A lone histidine sits within a stretch of strand at the binding site on the PDZ domain of the probable periplasmic serine endoprotease DegP-like from Buchnera aphidicola subsp. Baizongia pistaciae. The binder is a 90-residue miniprotein. All structures here are predictions, and every outcome is calculated from them rather than measured.

Target sequence: IVELKQKIQSKIDSSVLCKLISGASLSNFRIHGQNKGICVNYVNNGTPAYRTGLRKNDIIFEVNKYQVSSLSNFQKVLKTKPLILVLHVKRGN

Starting binder: MSEEEEPYRFIFAIAEKDGKLYTLELRRDEEKGERALKKLDEELKDGEYNLYIIVVFAKDEKEARKKRREALKKYDLKLYEKYFKEEEEQ

Predicted complex (target, then binder):
């Protein structure tokens, strides 16, 4: 019963942010209720996100020198439609 | 729509773990890049590491590498100096 309630989380498709990385499911990465980055929930094969090298459980926390702590931050940076992306990712266990 | 060119998409990756840099070029040959990335992940999977993914659009590899260099210089000076410092000493 309690297990059913944990599924309410904000998730978005990366294509709504940036076509260059479309094909990933993204959510806020939260620690103690604070947004600390962007979690990659999964990446569909054969997509720009996959070919870019994003993988499940990556944490994106910086884009083009800007710290990104939430999907809102990420969207603001990507709204300018930058032609160059430098993504800083934490990967691993 | 205009007649502007559609340049090629180039992807570069730089991994950093325990102060060491590992470089990958994921270029337009995405299958080769996928194999290289999987190999790197396997080598570094024991623990957490930093991954810098650089996406540029360019007409060819020479322009892509120039854009990668300028992107790092502009957006991550520490990595730029660590990764490209040797090229400037020649």
């Amino acid at each position: 019963i309690v297990e059913l309630k944990q599924k309410i989380q904000s998730k978005i498709d990366s294509s709504v942010l940036c076509k260059l990385i479309s094909g990933a499911s993204l959510s806020n990465f939260r620690i103690h209720g604070q947004n600390k980055g962007i979690c990659v929930n999964y990446v569909n094969n054969g997509t720009p996100a996959y070919r870019t090298g994003l993988r499940k459980n990556d944490i994106i926390f910086e884009v083009n020198k800007y710290q990104v702590s939430s999907l809102s931050n990420f969207q603001k940076v990507l709204k300018t439609k930058p032609l160059i992306l430098v993504l800083h990712v934490k990967r691993g266990n | 729509m205009s007649e502007e060119e559609e340049p090629y998409r180039f992807i570069f990756a730089i991994a950093e773990k325990d102060g060491k840099l590992y470089t990958l070029e994921l270029r337009r040959d995405e299958e080769k890049g996928e194999r290289a990335l999987k190999k790197l992940d396997e080598e570094l999977k024991d623990g957490e590491y930093n991954l810098y993914i650089i996406v540029v659009f360019a007409k060819d590899e020479k322009e892509a590498r120039k854009k990668r260099r300028e992107a790092l210089k502009k957006y991550d000076l520490k990595l730029y100096e660590k990764y490209f410092k040797e090229e400037e000493e020649q």

The binder's third strand pairs with target residues Leu85 to Arg91, with binder Asn50 and Tyr52 hydrogen bonding to the target's histidine, His88. The binder's first strand and first helix reach target Tyr50, Arg51 and Thr52. All replacements are in the binder. Each round modifies and is compared with the reference, the best design so far, initially the starting binder.

## Round 1

I11F, E30D and L51K together give a much weaker predicted binder. Lys51 keeps the backbone pairing with target Val89 and hydrogen bonds to the target Gly53 backbone, but brings a positive charge near target Arg91, which may be repulsive. Phe11 and Asp30 only graze target residues that their predecessors packed against.

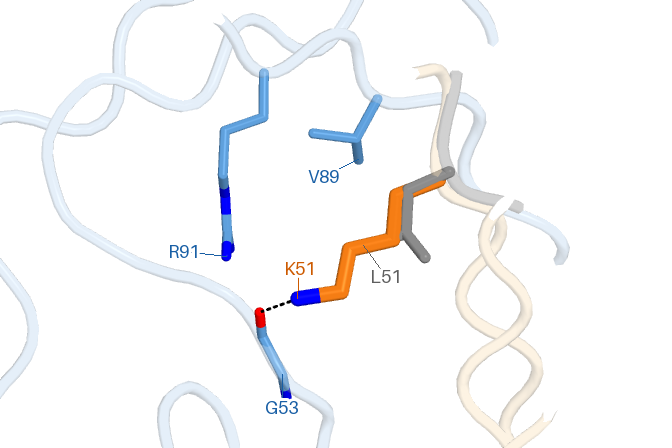
L51K beside target Gly53, Val89 and Arg91, with the old side chain gray, the new one orange and target residues blue. Here and below, any dashes link polar atoms that lie close in one sampled model; the text goes by what most predictions agree on, which may be fewer bonds.

## Round 2

The combination of R9E, K38E, I53K and Y75F is predicted to be neutral. The binder shifts, and Lys53 pairs with target Leu85 instead of Leu87, also hydrogen bonding to target Thr52 and the backbones of Leu20 and Pro48. Glu9 removes a positive charge near target Arg51, but binder Tyr49 loses its backbone bond to target Arg91. Gains and losses may cancel, and the reference stays.

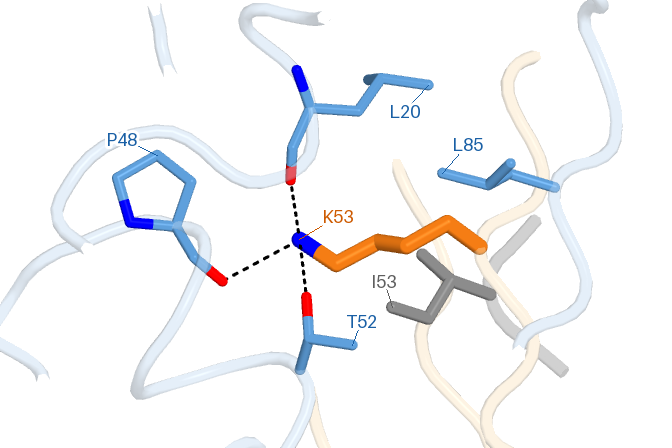
I53K with target Leu20, Pro48, Thr52 and Leu85, the old binder laid onto the new pose.

## Round 3

With K38L, Y49D and Y52F, predicted affinity decreases sharply. Asp49 keeps the backbone bond to target Arg91 but loses the tyrosine's packing against it. Phe52 still rests against target His88 but lacks the hydroxyl to hydrogen bond with it. Either loss could matter, while Leu38 only brushes target Tyr50.

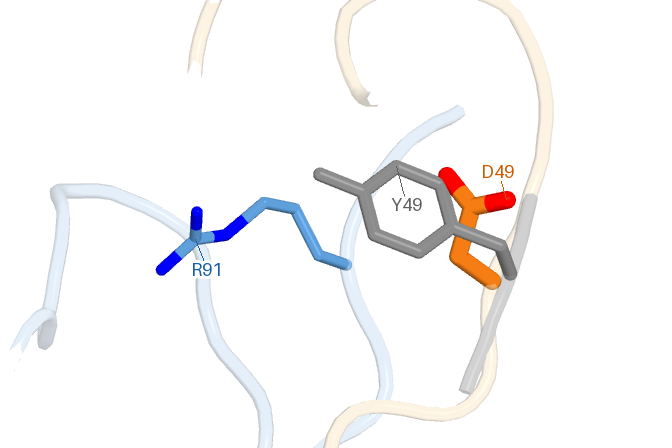
Y49D next to target Arg91.

## Round 4

A variant carrying R9Q, E30K, E48R and A71V is expected to be a far weaker binder. Arg48 leaves target Lys90 for Gly92 and Asn93, and Lys30 places a like charge beside target Arg51. Replacing acids with bases plausibly suits this positive surface poorly. Binder Tyr52 also loses its hydrogen bond to target His88.

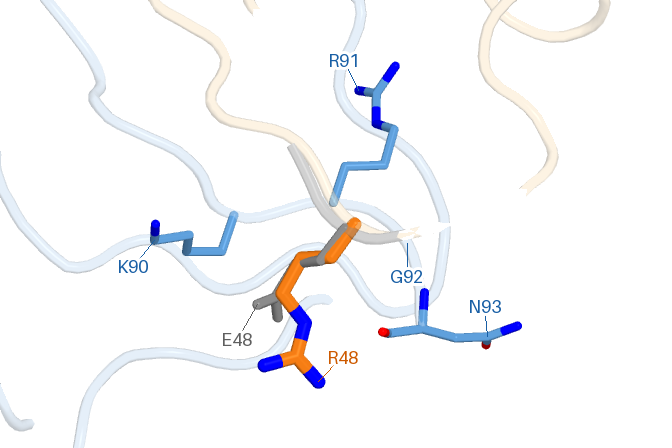
E48R among target Lys90, Arg91, Gly92 and Asn93.

## Round 5

Predicted affinity is essentially unchanged by L26A, K45P, L51I and V55I, so the reference stands. Ile51 and Ile55 preserve the strand pairing and add packing, Ile51 against target Val89 and Arg91, and Ile55 against target Thr52. Both positions appear to tolerate a similar aliphatic side chain.

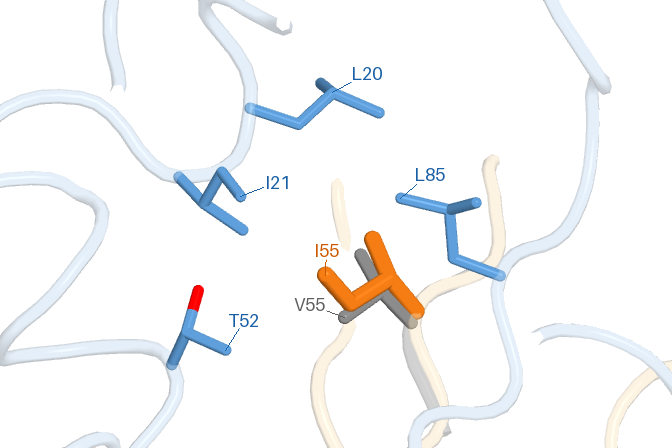
V55I with target Leu20, Ile21, Thr52 and Leu85.

## Round 6

E30K, E34D and L37E are predicted to be neutral as a set, and are not kept. Glu37 forms salt bridges with target Arg55 and Arg91, which the leucine only skimmed. That gain may be offset by Lys30 losing contact with target Arg51 and the shorter Asp34 drawing back from target Tyr50.

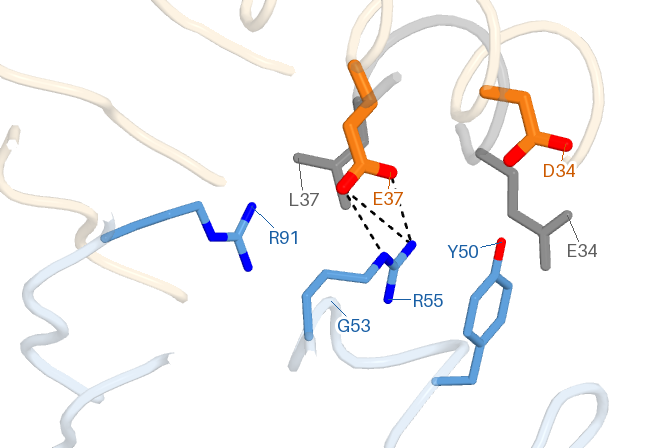
L37E and E34D with target Tyr50, Gly53, Arg55 and Arg91.

## Round 7

Introducing E34D, E48M and N50L is predicted to be strongly deleterious. Leu50 cannot make the asparagine's hydrogen bonds to target His88 and Lys90, and lies against Val89 and Arg91 instead. Met48 leaves target Lys90, and binder Tyr49 loses its hold on target Arg91. This end of the strand pairing seems to loosen, despite a salt bridge from Asp34 to target Arg51.

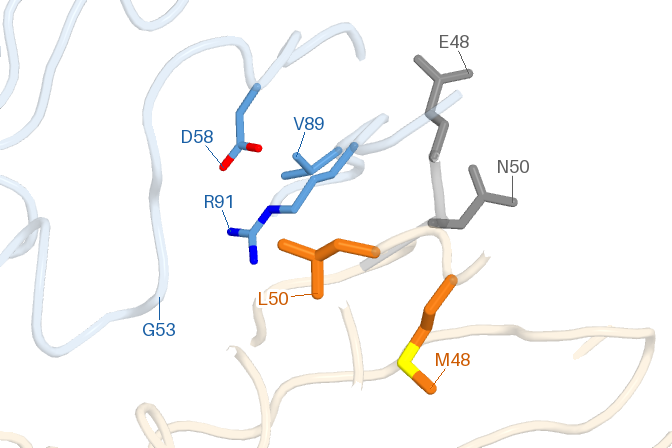
N50L and E48M with target Gly53, Asp58, Val89 and Arg91, the old binder laid onto the new pose.

## Round 8

With R28A, N50D, I54L and D76E, predicted affinity increases, and this variant becomes the reference. Asp50 retains the hydrogen bond to target His88, packs against it, and forms a salt bridge with target Lys90. That charge pairing is the likeliest explanation, although it is not tested alone. Leu54 still covers target Val86, Glu76 remains near the like-charged target Glu62, and Ala28 makes no lasting contact.

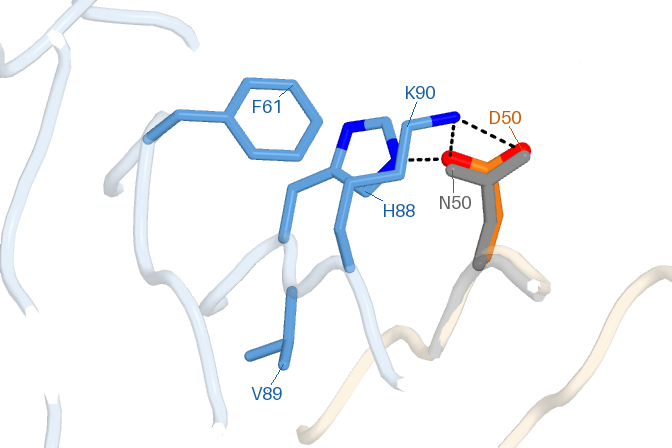
N50D with target Phe61, His88, Val89 and Lys90.

## Round 9

D41L, E48Q and Y49E yield a far weaker predicted binder, which cannot be placed reliably on the target. In the reference, Asp41 forms a salt bridge with target Arg91, Tyr49 lies against that arginine, and Glu48 touches target Lys90 and Gly92. Changing all of them at once probably removes too much support from this end of the site.

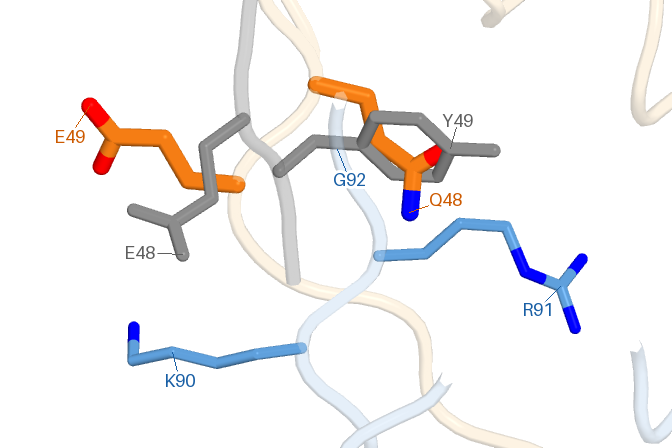
Y49E and E48Q with target Lys90, Arg91 and Gly92.

## Round 10

Predicted affinity decreases steeply with I11L, E34W, L54V and V55Y. Tyr55 reaches target Ile21 and hydrogen bonds to Thr52, but its ring may be too bulky for the space beside Leu85. Trp34 gives up the glutamate's hydrogen bond to target Tyr50, while Leu11 and Val54 keep their predecessors' partners. The contacts do not single out a cause.

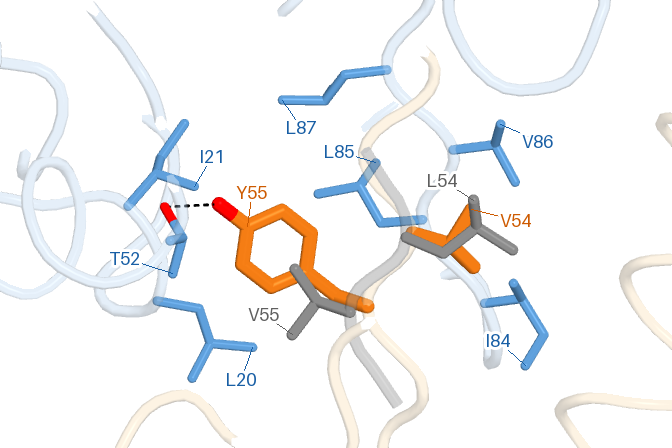
V55Y and L54V with target Leu20, Ile21, Thr52 and Ile84 to Leu87.

## Round 11

E30N, L37M and G47L are together predicted to be deleterious. Met37 lies against target Gly53 as the leucine did, and Leu47 stays at the fringe of the site. Asn30 loses a faint contact with target Arg51, and binder Val56 separates from target Ile84. These small differences do not clearly explain the result.

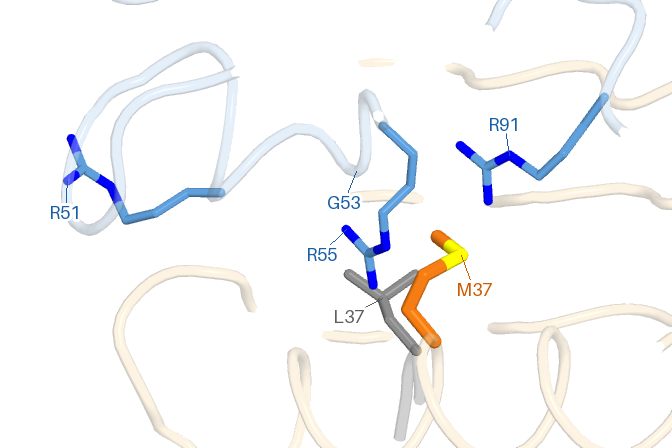
L37M with target Arg51, Gly53, Arg55 and Arg91.

## Round 12

The pair I11T and L21H is expected to make a weaker binder. Thr11 still touches target Thr52, though with a smaller, more polar side chain that may bury less well. His21 has no persistent target contact, so any effect it has is probably indirect. A new salt bridge from binder Glu30 to target Arg51 does not compensate.

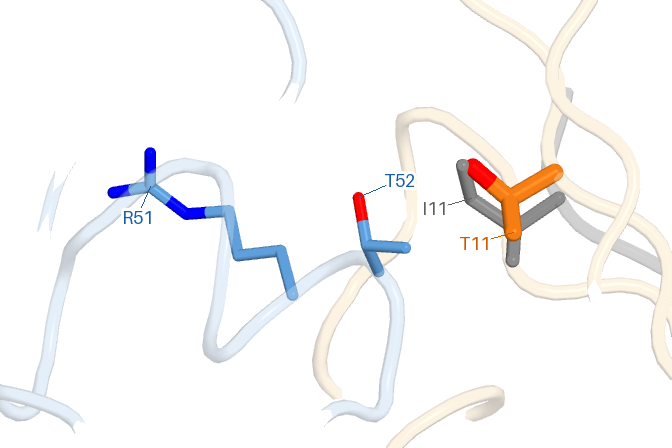
I11T beside target Arg51 and Thr52.

## Round 13

R9M, D50L, L54D and Y75W are predicted to be severely deleterious, leaving no dependable binding arrangement. Leu50 cannot reproduce the aspartate's polar bonds to target His88 and Lys90, echoing round 7. Asp54 puts a charge where leucine covered the hydrophobic target Val86. Both are plausible causes, but Arg9 and Tyr75 also contacted the target in the reference.

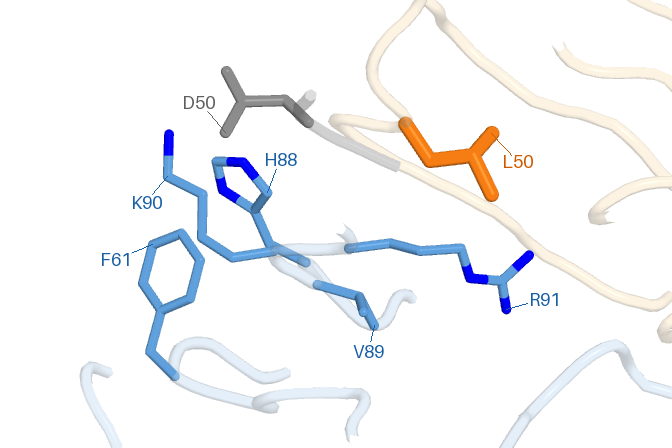
D50L with target Phe61 and His88 to Arg91, the variant laid onto the earlier design's pose.

## Round 14

The variant with E4G and A13L is expected to be a stronger binder and takes over as the reference. Leu13 lightly touches target Thr52 and Gly53, where alanine made no stable contact, and position 4 has no lasting partner before or after. The leucine may fill space at the edge of the interface, though so faint a contact is a thin explanation.

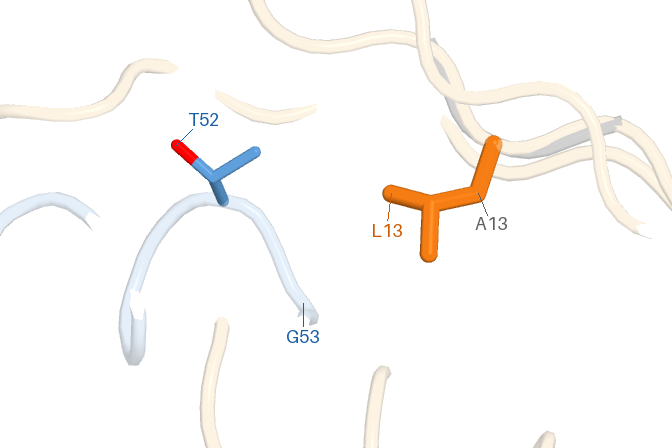
A13L near target Thr52 and Gly53.

## Round 15

E31R, Y49W and V55L are jointly predicted to be beneficial and are carried into the reference. Leu55 keeps its backbone pairing and packing with target Leu85 and extends to Leu20, while binder Leu51 gains contact with target Val89. This added hydrophobic contact may outweigh the loss of the salt bridge from Glu31 to target Arg51. Trp49 retains the backbone bond to target Arg91 without the tyrosine's packing, so that packing appears dispensable.

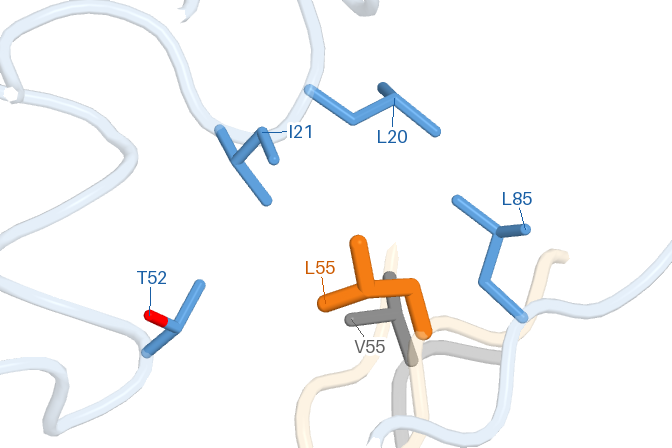
V55L with target Leu20, Ile21, Thr52 and Leu85.

## Round 16

After E48D and L51G, predicted affinity decreases greatly. Gly51 still pairs with target Val89 but has no side chain to fill the space against Val89 and Arg91, and its flexibility may destabilize the strand. Binder Asp41 also loses its salt bridge with target Arg91. Asp48 gains contacts with target Gly92 and the Asn93 backbone, which makes the glycine the likelier cause.

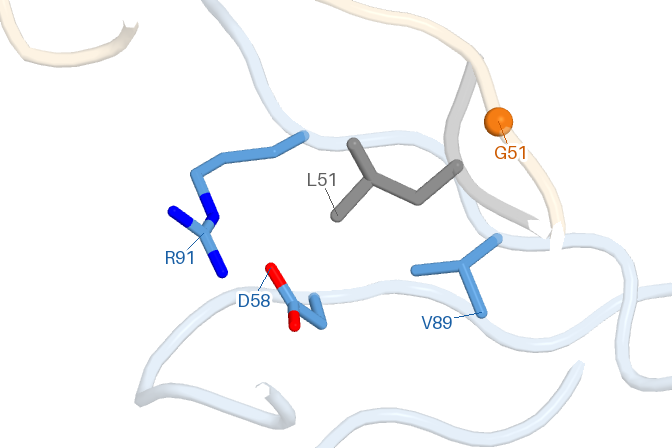
L51G with target Asp58, Val89 and Arg91.

## Round 17

A28D and L54I leave predicted affinity about the same, and neither is kept. Ile54 covers target Val86 just as leucine does. Asp28 adds a salt bridge with target Arg51, perhaps balanced by binder Ile11 losing contact with that arginine and binder Leu51 with target Arg91.

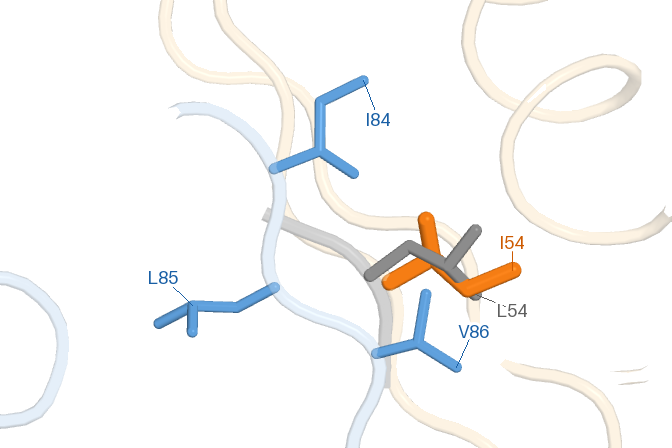
L54I with target Ile84, Leu85 and Val86.

## The final design and the target's preferences

The best design is the round 15 variant, which carries E4G, A13L, R28A, E31R, Y49W, N50D, I54L, V55L and D76E. It is expected to be a much stronger binder than the starting design, and its interface is predicted with confidence.

Final binder: MSEGEEPYRFIFLIAEKDGKLYTLELRADERKGERALKKLDEELKDGEWDLYILLVFAKDEKEARKKRREALKKYELKLYEKYFKEEEEQ

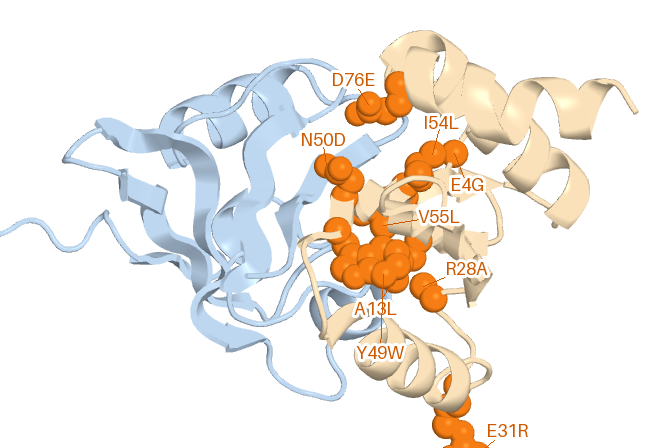
The final complex, with the target pale blue, the binder pale orange and side chains that differ from the start as orange spheres.

The predictions favor a binder strand whose positions 49, 51, 53 and 55 pair by their backbones with target Arg91, Val89, Leu87 and Leu85. Because most replacements come in groups, the side-chain preferences are inferences. Position 50 favors a small polar residue, especially an aspartate that engages both target His88 and Lys90, with Tyr52 also hydrogen bonding to His88. Position 49 fares best with an aromatic residue. Leucine or isoleucine suits position 51 against target Val89 and position 54 over Val86, and leucine at 55 reaches target Leu20 as well as Leu85.

Around this strand, the favored designs keep binder Ile11 against target Thr52, Asp41 paired with target Arg91, Glu48 near the end of the target strand, and Tyr75 against target Asn64, Lys65 and Val86. Extra salt bridges to the target's arginines do not by themselves guarantee higher predicted affinity. The predictions argue against acids at 49 or 54, leucine at 50, lysine or glycine at 51, and a bulky tyrosine at 55.